The target is PCu(A)C, a copper chaperone from Betaproteobacteria; the sequence used here may be a single domain of it. The site is a surface of β-strands and adjoining loops, and the binder is a 121-residue nanobody.

Target sequence: MKLLHTLLALGLAISGAAHAAGAHGHEDKPLHGGIVAEAKDLDYEFVARADRLQLYVRDHGKPVNPAGATAKVTLLAGGGSREVPLQPMADRLEAAGSFQVAAGTKAVAVVALAGKPPVSVRFVLK

Starting nanobody: QVQLVETGGGLVQPGGSLRLSCTASGFTFGALFDNWVRQAPGKGLEWLSSINGDGSMILYADSVKGRFTISRDNAKNTLYLQMNSLQPDDTAVYFCAKTIIEGFQLTMHYWGQGTQVTVSS

The two are predicted to dock like this:
């Protein structure tokens, strides 16, 4: 009786650590060095640089073709906001420009894939 | 209070055209998109089209692309849907709706009562 309870406690601790490690590695693996967020069963990766904003869309790990998509990103920085339209490229949506991308900057992307209603996705830059 | 009123529905023959209008009155905080949505008899809601405030995003469902045109007149606070090449499958109640951001979700929050469109010989 006592030995069985001790073995179960050790087993649960080991299993809990393995599950935490697996879940962490699965959900936070950016492919392009950005921030990943999920909306409506798709993964969105936002890459923000001082000269460029990029948005990648994946469906269960598979890239979604951005052709015909429309997106606009609102950056919230310095007590103000800036709206930036993104244009579809071969593998992403993108805008070139000059952007304030400090850590802690909040971004909201409104994205409409071709033939689909719009969705919103929130990001916090690191 | 925000009120949306659709007009322009009616009976039309196949191949015909109709123009729907949606006039908004009252105050709408945070409205991001104007939308047209329809409900055919015995069916769920079908999103058709959306337009944002400055017209920089104009969106269509595949089922209506090329036949329907969304537009707005900001001075008249009126949303339009020009429907061409109408077919019996377009028979439905047509609603306008305004989308807001609630938290971090887009929500069609304000709705009109709808206008009936019937396409029949």
């Amino acid at each position: 009786m006592k030995l069985l309870h001790t073995l179960l406690a050790l087993g649960l601790a080991i299993s809990g650590a393995a599950h935490a490690a697996g879940a962490h590695g699965h959900e936070d693996k950016p492919l392009h060095g950005g921030i990943v967020a999920e909306a409506k069963d798709l993964d969105y990766e936002f890459v923000a640089r001082a000269d460029r904003l990029q948005l990648y869309v994946r469906d269960h790990g598979k890239p979604v073709n951005p052709a015909g998509a429309t997106a606009k990103v609102t950056l919230l920085a310095g007590g103000g906001s800036r709206e930036v339209p993104l244009q579809p490229m071969a593998d992403r949506l993108e805008a070139a420009g000059s952007f304030q991308v400090a850590a802690g900057t909040k971004a909201v992307a409104v994205v409409a894939l071709a033939g689909k209603p719009p969705v919103s996705v929130r990001f916090v830059l690191k | 209070q925000v009120q949306l009123v659709e007009t322009g529905g009616g009976l039309v023959q196949p191949g015909g055209s109709l123009r729907l209008s949606c006039t908004a009155s009252g105050f709408t905080f945070g409205a991001l998109f104007d939308n047209w949505v329809r409900q055919a008899p015995g069916k769920g809601l079908e999103w058709l089209s959306s337009i944002n405030g400055d017209g920089s995003m104009i969106l269509y469902a595949d089922s209506v692309k090329g036949r329907f045109t969304i537009s707005r007149d900001n001075a008249k606070n009126t949303l339009y849907l020009q429907m061409n090449s109408l077919q019996p499958d377009d028979t439905a109640v047509y609603f306008c709706a305004k989308t807001i951001i609630e938290g971090f979700q887009l929500t069609m929050h304000y709705w009109g009562q709808g206008t009936q469109v019937t396409v029949s010989s």

All structures and binding outcomes described here come from computation rather than measurement. Residues are numbered sequentially along each chain, not by an antibody scheme. Mutations are always in the binder, and each mutant is compared with the parent sequence, meaning the best design so far.

At the start, binder Phe33 in CDR1, Met57 and Leu59 in CDR2, and Leu106 in CDR3 cover a nonpolar patch around target Val110, Ala112 and Pro118. The binder's framework Trp47 rests on target Lys116 and Pro117. Nearby, target Lys72 meets CDR2 and target Arg122 meets CDR3.

Is predicted binding lower or higher after F33L, D34S, S56T and I101L? Binder Phe33 lies against target Val110 and Pro118, and binder Ser56 hydrogen-bonds to target Lys72. The other two positions make no steady contact.

Much lower. The mutant cannot be placed on the target with confidence, so its contacts are unknown. Losing the aromatic ring may leave the nonpolar patch poorly covered, but four simultaneous mutations cannot establish that.

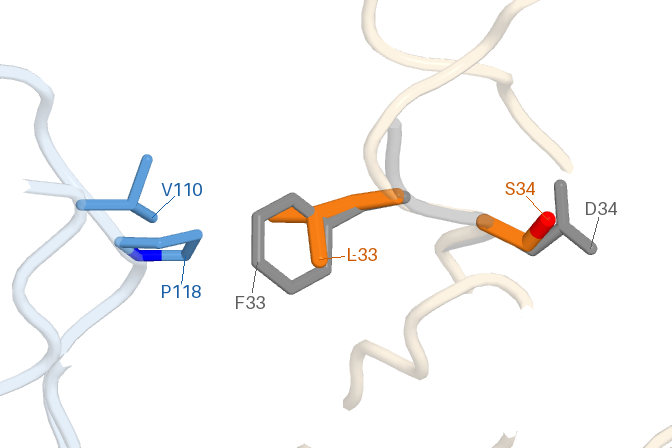
F33L and D34S are overlaid on the parent's pose near target Val110 and Pro118, with old side chains gray, new ones orange and target residues blue. In every panel, a dashed line is a polar contact in that particular model; the text follows the consensus of the predictions, so the two can differ.

Imagine a mutant that differs from the parent sequence by F33M, S56Y, F104W and L106M. Besides Phe33 and Ser56, it replaces binder Phe104, which rests on target Arg122 and makes a backbone hydrogen bond to Ser120, and binder Leu106, which covers target Pro118, Val119 and Ser120. How would its affinity compare?

Its predicted affinity is far lower, again with no reliable pose. Every replaced residue touches the target in the parent, so reshaping them together may spoil the fit.

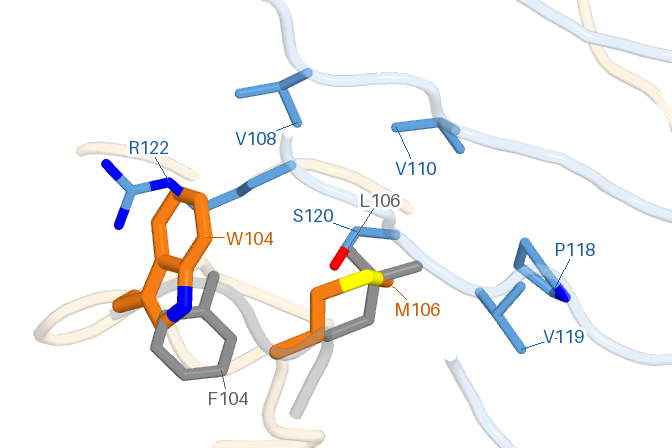
F104W and L106M are overlaid on the parent's pose beside target Pro118, Val119, Ser120 and Arg122.

Binder Gln105, in CDR3, only grazes target Ser120. Is the Q105D mutant expected to keep, gain or lose binding?

It is likely to lose binding, and its position on the target is uncertain. So faint an original contact does not explain the loss. The starting design remains the parent sequence.

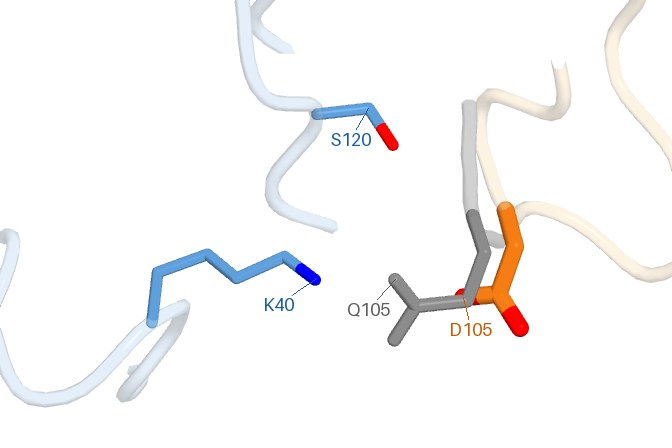
Q105D is overlaid on the parent's pose, with target Lys40 and Ser120.

Is modelled binding lower or higher after F104G, which removes the ring lying on target Arg122 from the residue whose backbone bonds to target Ser120?

Higher, and F104G is carried forward. The binder shifts, leaving Gly104 in only light contact with those two target residues. Contacts do not account for the gain, but a flexible residue with no side chain may let CDR3 settle more comfortably.

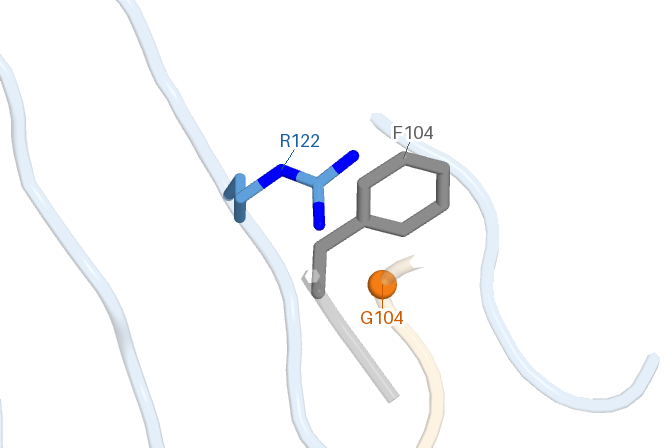
F104G is shown beside target Arg122.

Suppose the new parent sequence receives N52D and Q105D. Binder Asn52, in CDR2, brushes target Lys72, and binder Gln105 now brushes target Lys40. How would affinity compare?

Computed affinity is higher, and both mutations are kept. In a shifted pose, binder Asp52 forms a salt bridge with target Lys72, while binder Asp105 skims target Ser120 and Arg122. Pairing a carboxylate with the lysine is a plausible source of the gain. However, Q105D was tried alone only in a different parent, so its share here is unknown.

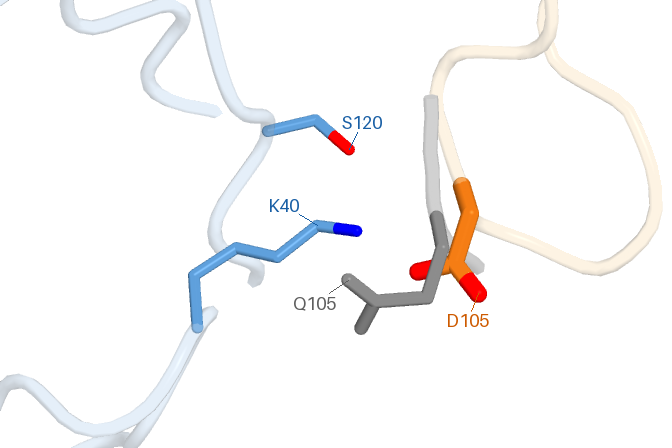
Q105D is shown with target Lys40 and Ser120.

Should a mutant carrying A31I, G53R, S56Y and I101L keep, gain or lose binding? Of the binder residues replaced, only Ser56 has a steady contact, its hydrogen bond to target Lys72.

It is predicted to gain binding, and all four mutations join the parent sequence. The pose adjusts, and binder Arg53 forms a salt bridge with target Glu83. Binder Tyr56 lies on target Pro85 and hydrogen-bonds to Gln87 and the backbone of Leu86, while binder Met57 picks up target Ala71. Binder Ile31 has no steady partner, and Leu101 only grazes target Ser120. The longer reach of CDR2 probably helps, although no single mutation can be credited.

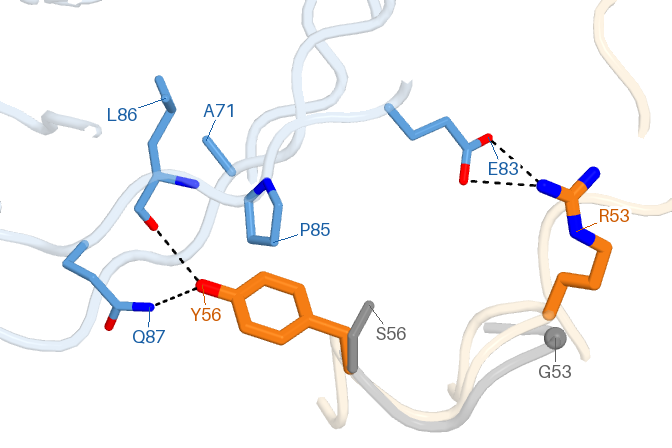
S56Y and G53R are shown with target Glu83, Pro85, Leu86 and Gln87, the old binder laid onto the new pose.

Is predicted binding lower or higher after F29K, G30N, F33L and G104F? Binder Phe29 and Gly30, in CDR1, make no steady contact, and Phe33 covers target Val110 and Pro118. The backbone of binder Gly104 now hydrogen-bonds to target Ser120.

Lower. Binder Phe104 spreads over target Leu76, Lys106, Val108, Arg122 and Val124, and binder Leu33 still reaches target Val110 and Pro118. But the pose moves, and binder Leu106 comes off target Pro118 and Val119. The new packing may come at the expense of the central patch.

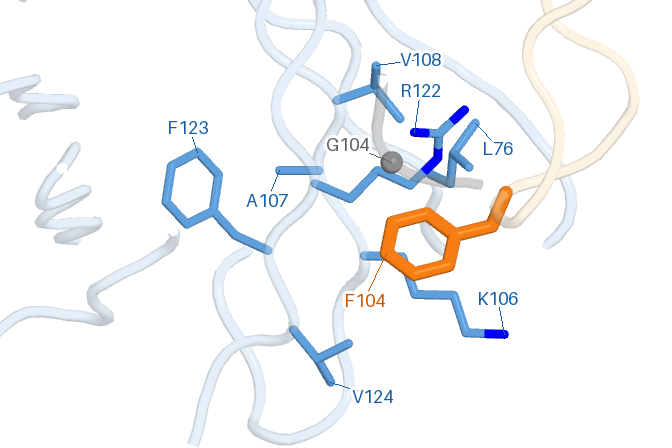
G104F is shown among target Leu76, Lys106, Val108, Arg122 and Val124, the old binder laid onto the new pose.

Imagine that F33L is the only mutation, putting leucine in place of the ring on target Val110 and Pro118. How would affinity compare with the parent sequence?

Predicted affinity is far lower. Binder Leu33 keeps target Pro118 but loses Val110. As the binder shifts, its Trp47 leaves target Gly115 and its Met57 leaves target Ala71, and new contacts elsewhere evidently do not compensate. Leucine is also hydrophobic, so the size and flat shape of phenylalanine seem to be what matters.

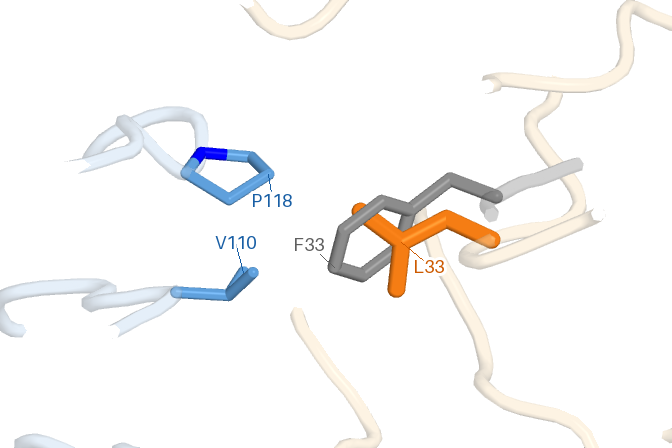
F33L is shown against target Val110 and Pro118.

Binder His109, in CDR3, has no steady contact with the target. Is the H109K mutant expected to keep, gain or lose binding?

It is likely to keep about the same binding, and the parent sequence stands. Binder Met57 adds a contact with target Lys72, but the new lysine finds no partner, which probably explains why its charge matters little.

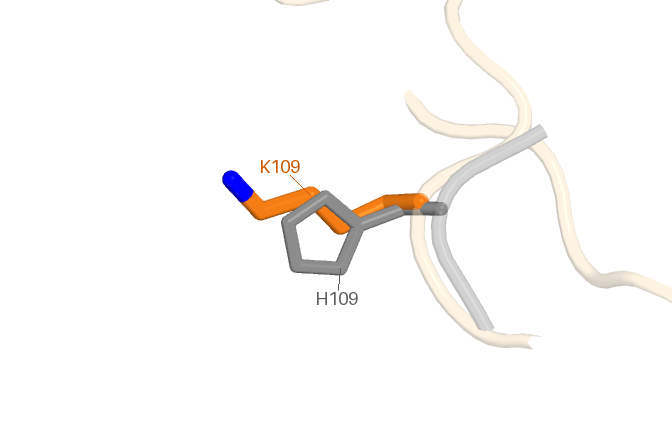
H109K is shown with no target residue close enough to draw.

Is computed binding lower or higher after F33Y, D54K, G103Y and D105N? Binder Phe33 sits on the nonpolar patch, and binder Asp54 pairs with target Lys72 while lying near the like charge of Glu83. Binder Gly103 has no steady contact, and Asp105 grazes target Ser120.

Much lower. Binder Tyr33 keeps the patch contacts, Asn105 rests on target Arg122, and binder Lys54 pairs with target Glu83 instead of Lys72. Meanwhile, binder Arg53 loses its own bridge to that glutamate, and Tyr56 loses its bond to target Leu86. The charge reversal may disrupt the CDR2 network, and a hydroxyl may suit the nonpolar patch poorly, but these effects cannot be separated.

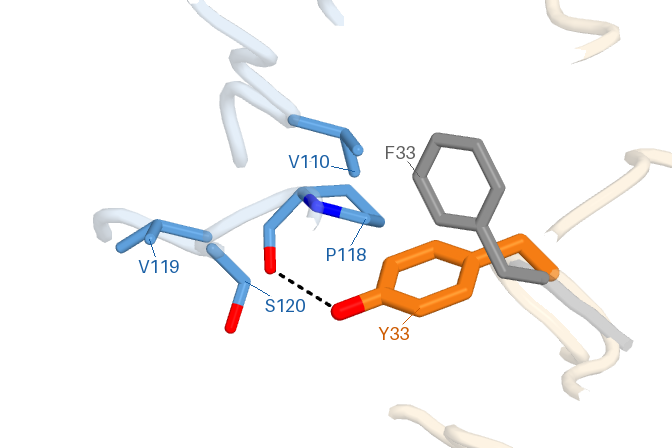
F33Y is shown near target Val110 and Pro118, the old binder laid onto the new pose.

Picture a mutant with D52Q, Y56F, L59M and G104D. In that order, the replaced residues pair with target Lys72, hold target Pro85 through Gln87, cover target Ala112 and Pro118, and bond to target Ser120. How would its affinity compare?

Modelled affinity is far lower. Binder Gln52 forms no salt bridge, and Phe56, lacking a hydroxyl, keeps target Pro85 but loses the hydrogen bonds. The bridge from binder Arg53 to target Glu83 also goes. Binder Met59 retains the leucine's contacts, and Asp104 gains a salt bridge to target Arg122. The polar losses in CDR2 probably outweigh that addition.

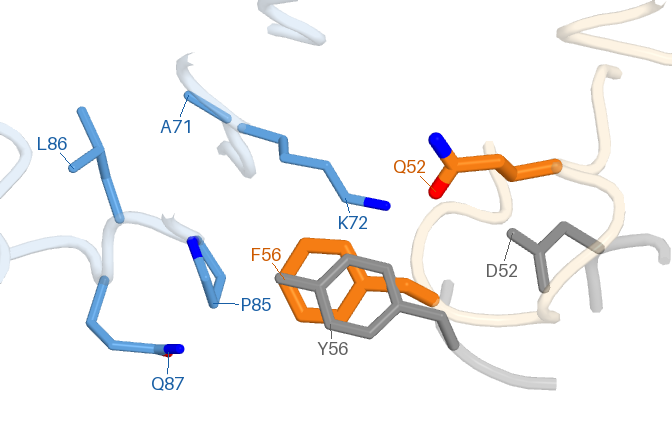
Y56F and D52Q are shown with target Lys72, Pro85, Leu86 and Gln87.

Would L32V, at a CDR1 position with no steady target contact, be expected to keep, gain or lose binding?

It is expected to keep it, and the mutation is not adopted. Binder Val32 likewise has no steady partner. In a shifted pose, binder Gly103 and Asp105 form a backbone hydrogen bond and a salt bridge with target Arg122, while binder Arg53 loses target Glu83. These changes may roughly cancel.

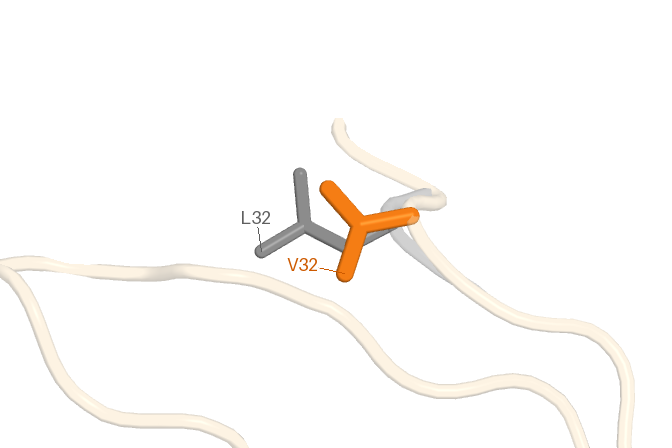
L32V is shown with no target residue near enough to draw.

Is predicted binding lower or higher after F29P, which replaces another CDR1 residue lacking a steady contact?

Neither; it is essentially the same, so the parent sequence is retained. Binder Pro29 also stays off the target, and binder Met57 loses target Ala71. Proline restricts the backbone, but this part of the loop appears to tolerate it.

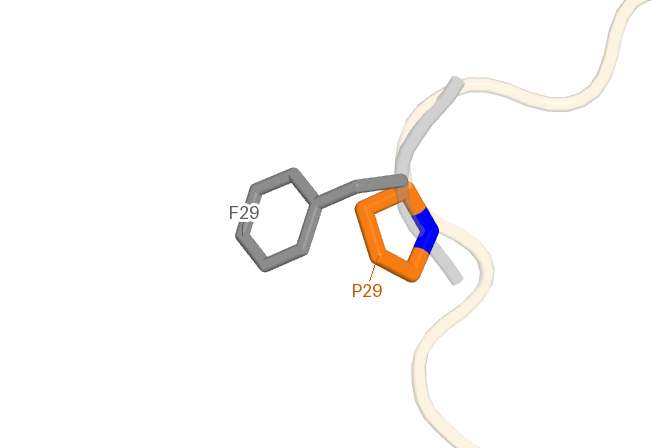
F29P is shown with the old binder laid onto the new pose and no target residue in range.

Imagine G104F on its own, restoring the original ring where glycine now makes a backbone hydrogen bond to target Ser120. How would affinity compare?

Computed affinity is lower. Binder Phe104 settles against target Val108 and Arg122, but the pose shifts and the bond to Ser120 is lost. This agrees with the earlier F104G result and suggests that bulk here hinders the seating of CDR3.

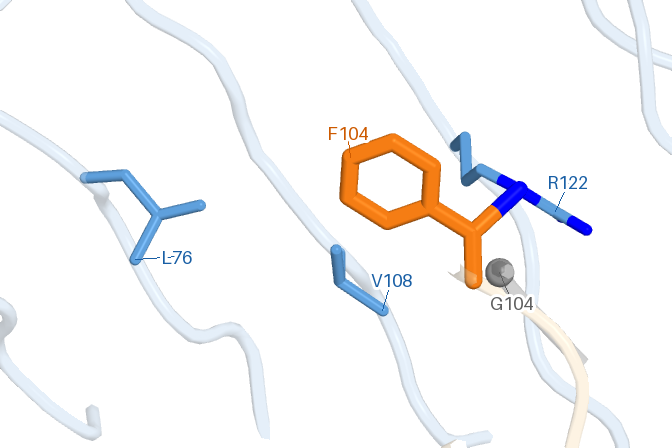
G104F is shown with target Leu76, Val108 and Arg122, the old binder laid onto the new pose.

Is a mutant combining just F33L and G104F expected to keep, gain or lose binding? It replaces both the ring on target Val110 and Pro118 and the glycine bonded to target Ser120.

It is likely to lose binding, though less severely than with F33L alone. Binder Leu33 reaches both target residues, and binder Phe104 covers target Leu76, Lys106, Val108, Arg122 and Val124. Binder Leu106 loses target Pro118, and binder Tyr56 loses target Gln87. The effects do not simply add, perhaps because the ring at position 104 supports a pose that better accommodates Leu33. The similar result with F29K and G30N included suggests that those two contribute little.

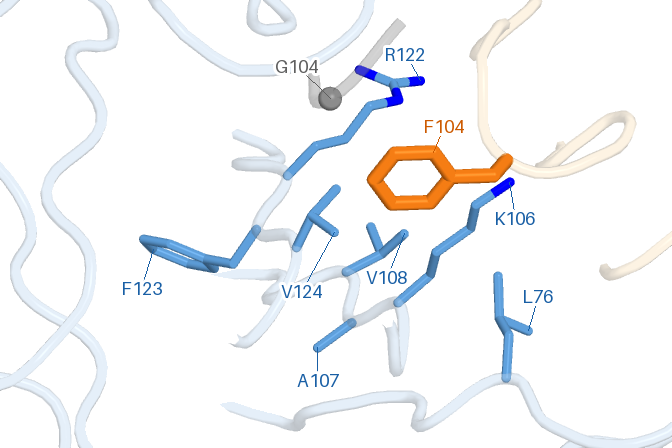
G104F is shown beside target Leu76, Lys106, Val108, Arg122 and Val124, the old binder laid onto the new pose.

Binder Leu106 lies across target Pro118, Val119 and Ser120. Is modelled binding lower or higher after L106S?

Much lower. Binder Ser106 hydrogen-bonds to target Pro118 and Ser120, but the leucine's packing is gone and the pose shifts. Hydrogen bonds that water could also supply are probably a poor exchange for buried nonpolar surface.

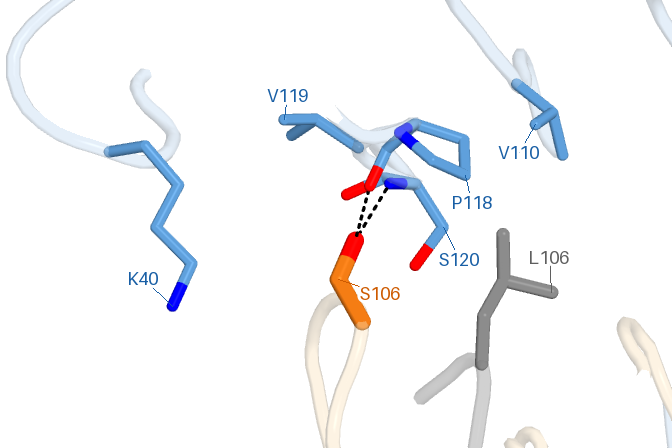
L106S is shown with target Val110, Pro118, Val119 and Ser120.

The best design overall carries A31I, N52D, G53R, S56Y, I101L, F104G and Q105D. It is predicted to bind far better than the starting nanobody, and its interface is modelled with confidence.

Final nanobody: QVQLVETGGGLVQPGGSLRLSCTASGFTFGILFDNWVRQAPGKGLEWLSSIDRDGYMILYADSVKGRFTISRDNAKNTLYLQMNSLQPDDTAVYFCAKTILEGGDLTMHYWGQGTQVTVSS

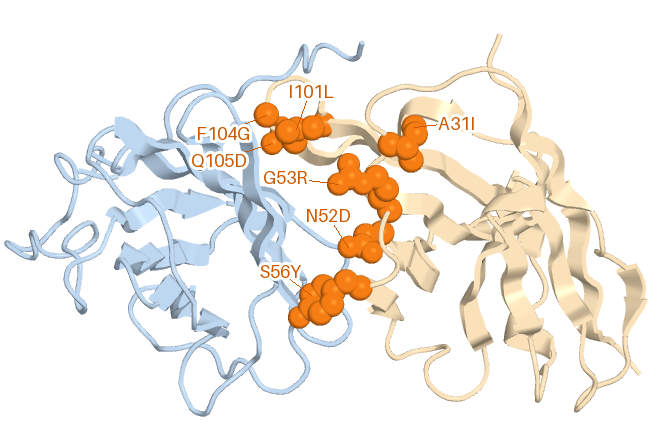
The final complex is shown with the target pale blue, the binder pale orange and the side chains that differ from the start as orange spheres.

The predictions favor a binder that covers target Val110 and Pro118 with substantial nonpolar side chains. Single mutations give the clearest support to binder Phe33 and Leu106, with Trp47, Met57 and Leu59 packing around them. At binder position 104, they favor glycine over phenylalanine, with the backbone bonded to target Ser120.

In CDR2, the favored design matches the target's polar groups, with aspartates at binder positions 52 and 54 for target Lys72, arginine at 53 for target Glu83, and tyrosine at 56 for target Pro85 through Gln87. That evidence comes from grouped mutations, so each residue's share is less certain.

Binder positions 29, 32 and 109 tolerate the single mutations tried. The predictions argue against shrinking binder Phe33, making Leu106 small and polar, stripping CDR2 of its salt bridges and hydrogen bonds, or adding a bulky ring at position 104, even when the change creates new contacts.